Design review of an antibody Fv against a Thermovibrio gamma-glutamylcyclotransferase family protein

The starting design was an antibody Fv whose heavy chain (HC) and light chain (LC) sat side by side on a patch of helices and loops in a gamma-glutamylcyclotransferase family protein from Thermovibrio. All structures and effects on binding described here are a model's predictions, and none was measured.

Target: MRELVFVYGTLKRGFWNNALLKRARFIGKGITLEKFKLYTVGFPYAVPDEEGLPLKGEVYEVDEKTLLELDNLEGYPIHYKRKRVKVKLNTRKEVEALMYYRKEPKGTPVPPKGKFFVWEGE

Starting design: VH: QVQLQQPGAELVRPGASVKLSCKASGYTFTYYDMNWFKQRPDQGLEWIGRISPLYGYAHYNQKFKDKAILTVDRSSSTAYMQLSSLTSEDSAVYYCTRIPPQPFIDEGMEYWGQGTSVTVSS VL: DVVMTQTPLSLPVSLGDQASISCRSSQTLLKKGGPNFLHWYLQKPGQSPKLLIYKASNRASGVPDRFSGSGSGTDFTLKISRVEAEDLGVYFCSQRTPLTITFGGGTKLEIK

Residues are numbered sequentially along each chain, without an antibody numbering scheme. The HC faced a target helix and the loop after it. HC D33 and S52 hydrogen-bonded to target N72, HC R50 formed a salt bridge with target E69, and HC Y31 rested on target I78. CDR-H3 reached across target W16, N17, F43 and L73, while the LC covered the target stretch from F15 to L20. Each variant was built on the working design, the best so far, and compared with it.

The first variant, HC S52→W in CDR-H2, was a better predicted binder. The serine's hydrogen bond to target N72 gave way to an indole lying against N72 and G75. HC R50 lost its salt bridge, and HC Y55 came away from target D71 and N72. The broad ring apparently covered the end of this helix well enough to outweigh those losses. This became the working design.

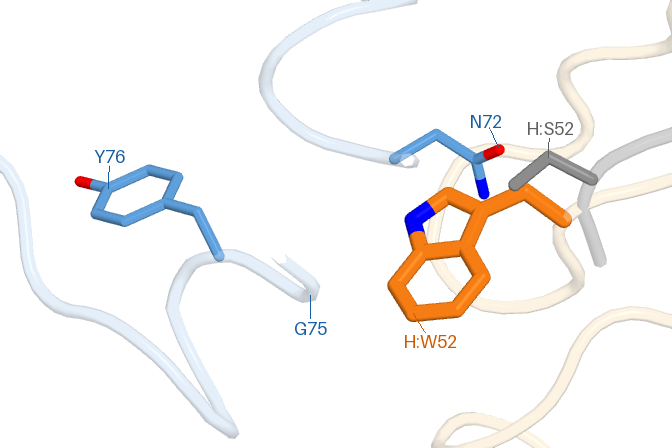
HC S52→W beside target N72, G75 and Y76, with the old side chain in gray, the new one in orange and target residues in blue. Each close-up shows one of several predicted models, with close polar atoms joined by dashes; only those that persist from model to model count as bonds in the text.

With LC L99→Y in CDR-L3, the modelled interaction got weaker. Leucine had rested on target A19. Tyrosine kept that contact, reached L20 and hydrogen-bonded to the A19 backbone. These additions do not explain the decline, and leucine stayed.

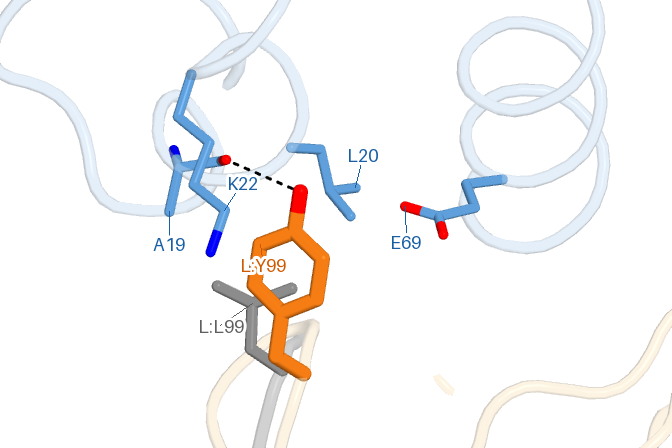
LC L99→Y with target A19, L20, K22 and E69.

HC T30→I in CDR-H1 was predicted to be harmful. Threonine had only grazed target I78, and isoleucine made no consistent contact. The mutation may simply have left a greasier side chain facing solvent, and it was dropped.

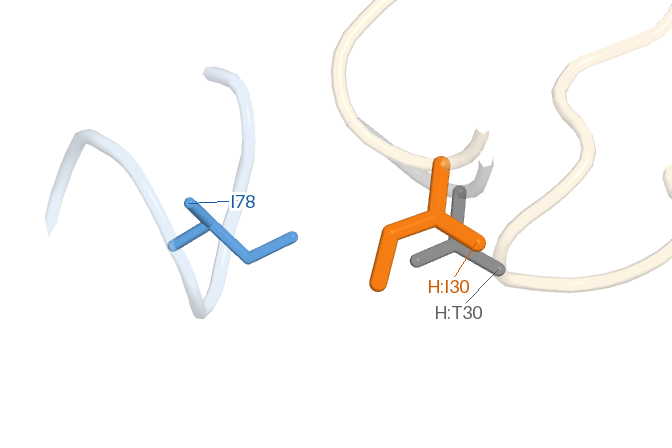
HC T30→I near target I78.

The modelled interface deteriorated with LC K31→Y/G34→Y in CDR-L1, although both tyrosines lay against target W16, the one at 34 also reached T10, and the HC picked up some packing. LC G33 lost a backbone-to-backbone hydrogen bond with target E122, and LC P35 left W16. The two rings may have distorted a loop that relied on glycine's flexibility, though neither was tested alone. Both were discarded.

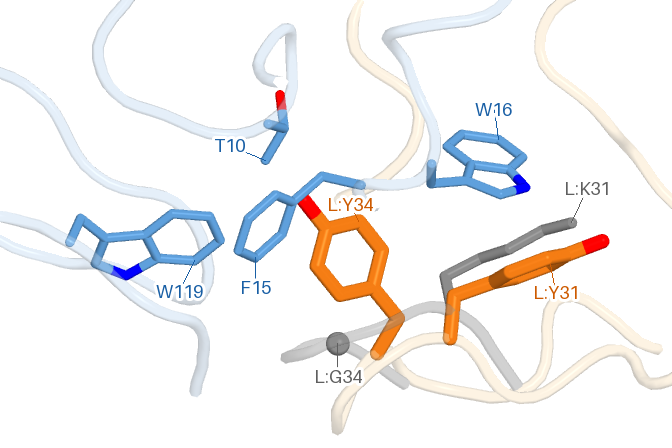
LC K31→Y/G34→Y with target T10, F15, W16 and W119.

LC K32→Y, in the same loop, gave a poorer predicted binder. Lysine and tyrosine both lay along target G14 and F15, so the contacts offer no clear reason. The flexible, charged lysine was retained.

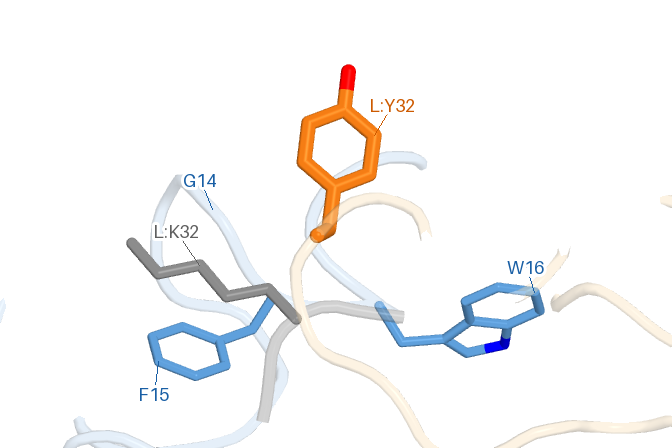
LC K32→Y beside target G14, F15 and W16, with the old binder laid onto the new pose.

Next came HC D33→N/LC P98→V, and the modelled interaction got stronger. Asparagine in CDR-H1 kept the hydrogen bond to target N72. Valine in CDR-L3 kept proline's contact with target L20 but not with N17, and LC P35 slipped off target W16. Removing a negative charge near a helix bearing E69, D71 and E74 could have helped, as could replacing the rigid proline, but the effects cannot be separated. Both mutations entered the working design.

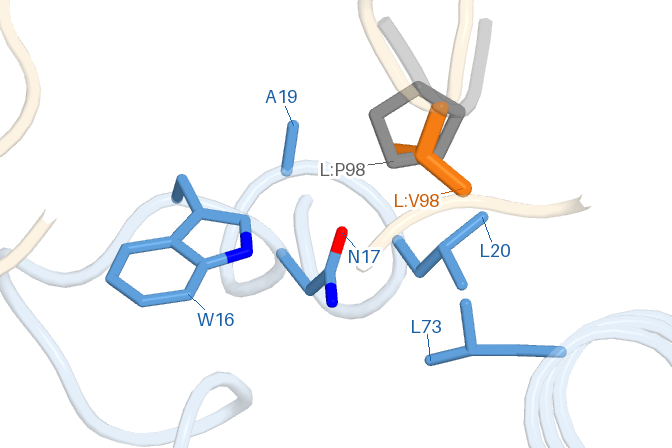
LC P98→V with target W16, N17, A19, L20 and L73.

HC W52→S/Q102→L produced a far poorer predicted binder. The tryptophan had by now settled against target D71, N72 and Y76. Serine offered just its original hydrogen bond to N72, while HC Y55 returned to D71. At 102 in CDR-H3, glutamine and leucine each only brushed the target. Losing the indole probably accounted for part of the drop, in keeping with the first variant, but the leucine may also have contributed. The working design was unchanged.

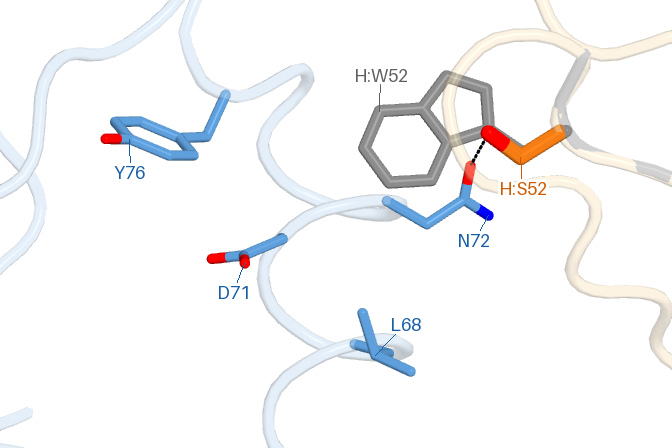
HC W52→S with target L68, D71, N72 and Y76.

HC Y57→H/LC K31→L was predicted to be harmful. In CDR-H2, histidine preserved the tyrosine's hydrogen bond to target E69 but lost its packing on L68 and E69. Leucine lay on target W16 as lysine had, and HC F104 gained contact with target F43. The smaller ring's poorer coverage of the helix is a plausible cause, though it was not isolated. Neither mutation was kept.

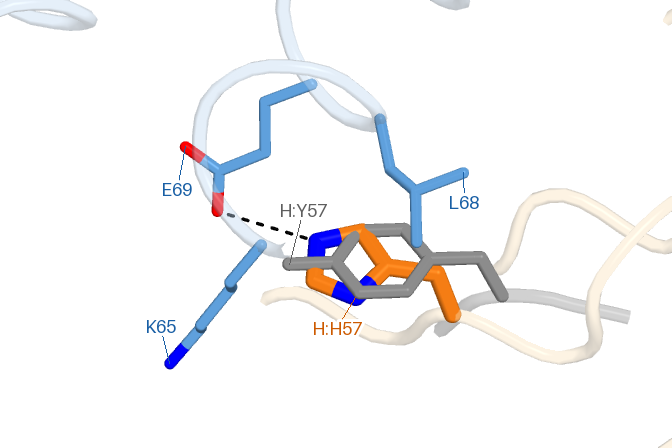
HC Y57→H with target K65, L68 and E69.

Under HC F104→M/LC L99→R, the modelled interface deteriorated. Methionine in CDR-H3 fitted against target F43, which phenylalanine had scarcely reached. Arginine exchanged leucine's nonpolar contact with target A19 for a hydrogen bond to its backbone. As with tyrosine earlier, that bond came without an overall gain, although here the methionine could share the responsibility. The pair was set aside.

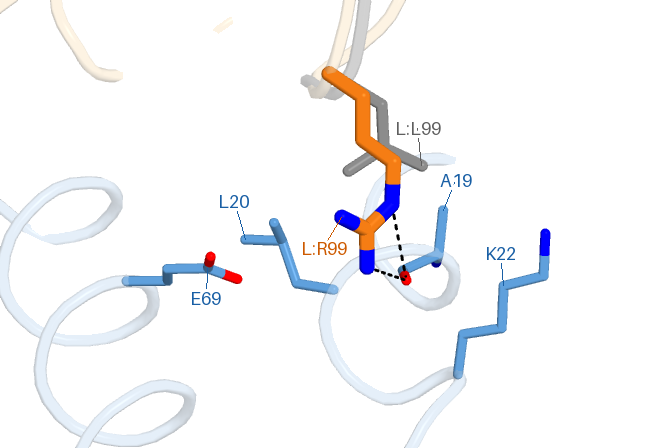
LC L99→R with target A19, L20, K22 and E69.

HC N33→I/LC L99→W made a much poorer predicted binder. Before the change, the asparagine hydrogen-bonded to target N72 and the leucine rested on target A19. Afterwards the complex could not be placed reliably, so its contacts cannot be interpreted. An isoleucine side chain cannot make that hydrogen bond, and tryptophan is far bulkier than leucine, so either might have been responsible. Neither was carried forward.

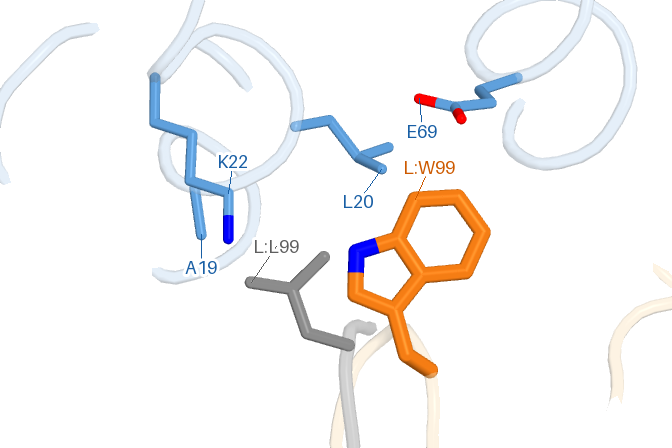
LC L99→W with target A19, L20, K22 and E69.

HC P103→W/LC K31→G was predicted to be helpful. Proline in CDR-H3 had touched target F43. Tryptophan kept that contact, spread over E74, G75 and H79, and hydrogen-bonded to the backbone of L73. Neighboring HC Q102 gained a hydrogen bond to target N17, while the LC glycine gave up most of lysine's contact with target W16. An indole offers both a wide nonpolar face and a hydrogen-bond donor, which seems to suit this site, but the glycine may also have helped by relaxing CDR-L1. The working design took both mutations.

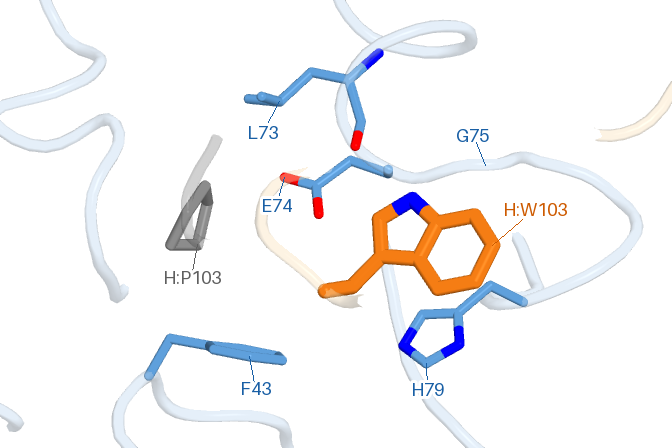
HC P103→W among target F43, L73, E74, G75 and H79, with the old binder laid onto the new pose.

The modelled interaction got weaker with HC Y31→I/LC F37→L. Isoleucine in CDR-H1 hardly reached target I78, where tyrosine had rested, and leucine in CDR-L1 lost phenylalanine's contact with target W16. LC K32 also left target G14, and LC G33 lost its backbone bond to target E122. The shorter aliphatic side chains apparently could not stand in for one or both rings, and both aromatics stayed.

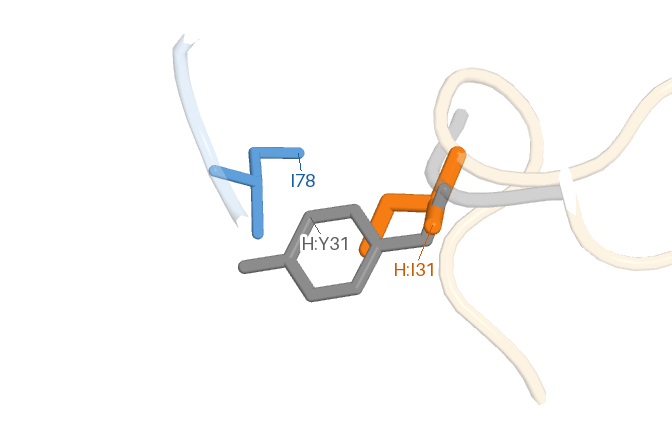
HC Y31→I beside target I78.

HC L54→H/LC T97→N was predicted to be harmless but brought no clear gain. Leucine in CDR-H2 had skimmed target Y76, P77 and I78, whereas histidine settled on P77. Neither residue at LC 97 engaged the target consistently. Both positions appeared peripheral, and the working design was left as it was.

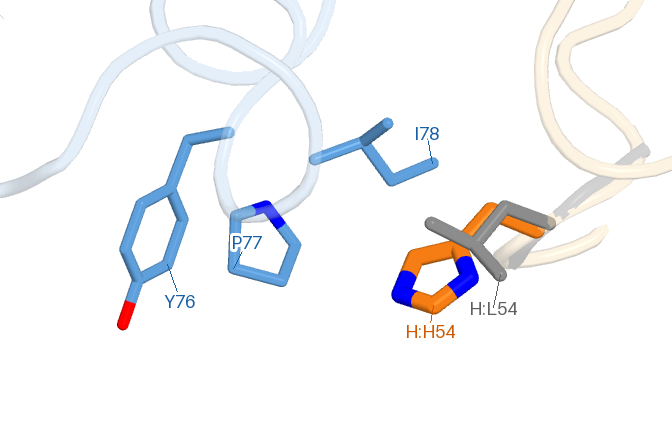
HC L54→H with target Y76, P77 and I78.

HC Y31→I/R50→S was a poorer predicted binder. This time isoleucine did lie against target I78, as tyrosine had. In CDR-H2, arginine had only a faint contact with target N72, and serine had none that lasted. So small a change explains little, though the arginine may have supported neighboring loops or offset the acidic helix. These mutations were rejected too.

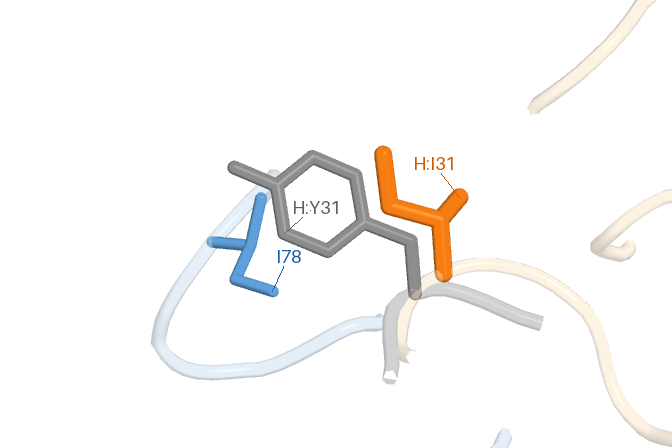
HC Y31→I, made together with HC R50→S, next to target I78.

The best design overall therefore carried HC D33→N/S52→W/P103→W and LC K31→G/P98→V. It was a far better predicted binder than the start, and its interface was modelled with confidence.

Final design: VH: QVQLQQPGAELVRPGASVKLSCKASGYTFTYYNMNWFKQRPDQGLEWIGRIWPLYGYAHYNQKFKDKAILTVDRSSSTAYMQLSSLTSEDSAVYYCTRIPPQWFIDEGMEYWGQGTSVTVSS VL: DVVMTQTPLSLPVSLGDQASISCRSSQTLLGKGGPNFLHWYLQKPGQSPKLLIYKASNRASGVPDRFSGSGSGTDFTLKISRVEAEDLGVYFCSQRTVLTITFGGGTKLEIK

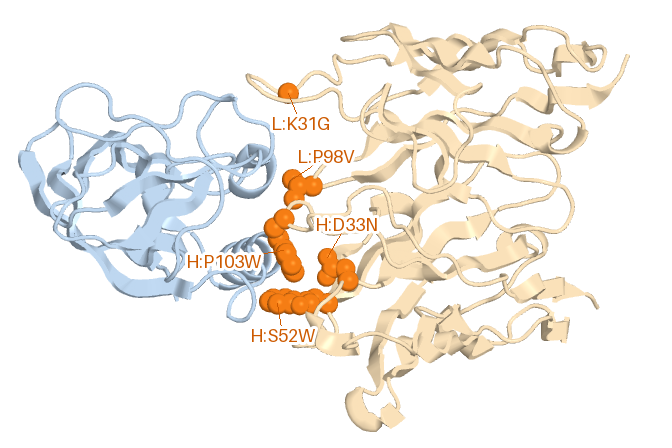
The whole final complex, with the target in pale blue, the binder in pale orange and side chains that differ from the start as orange spheres.

The predictions favor large aromatics around the end of the target's acidic helix. HC W52, lying on target D71, N72 and Y76, has the firmest support because it was tested alone. HC W103, against target F43 and the L73 to H79 stretch, arrived with a partner mutation. Around them, the favored design placed hydrogen-bonding side chains at HC N33 for target N72, HC Y57 and H59 for target E69, and HC Q102 for target W16 and N17. HC Y55 and Y57 covered target L68, and HC Y31 covered target I78.

On the LC, the predictions favor modest aliphatic side chains, V98 and L99, against target L20 and A19. They also favor a glycine-rich CDR-L1 that keeps K32 on target G14 and F15, G33 bonded to the backbone of target E122, and F37 on target W16. They argue against new aromatics at LC 31, 32 and 34, larger residues at LC 99, isoleucine at HC 30, and shrinking the existing aromatics that rest on the target, though much of that evidence came from paired mutations. Extra contacts alone did not reliably strengthen predicted binding.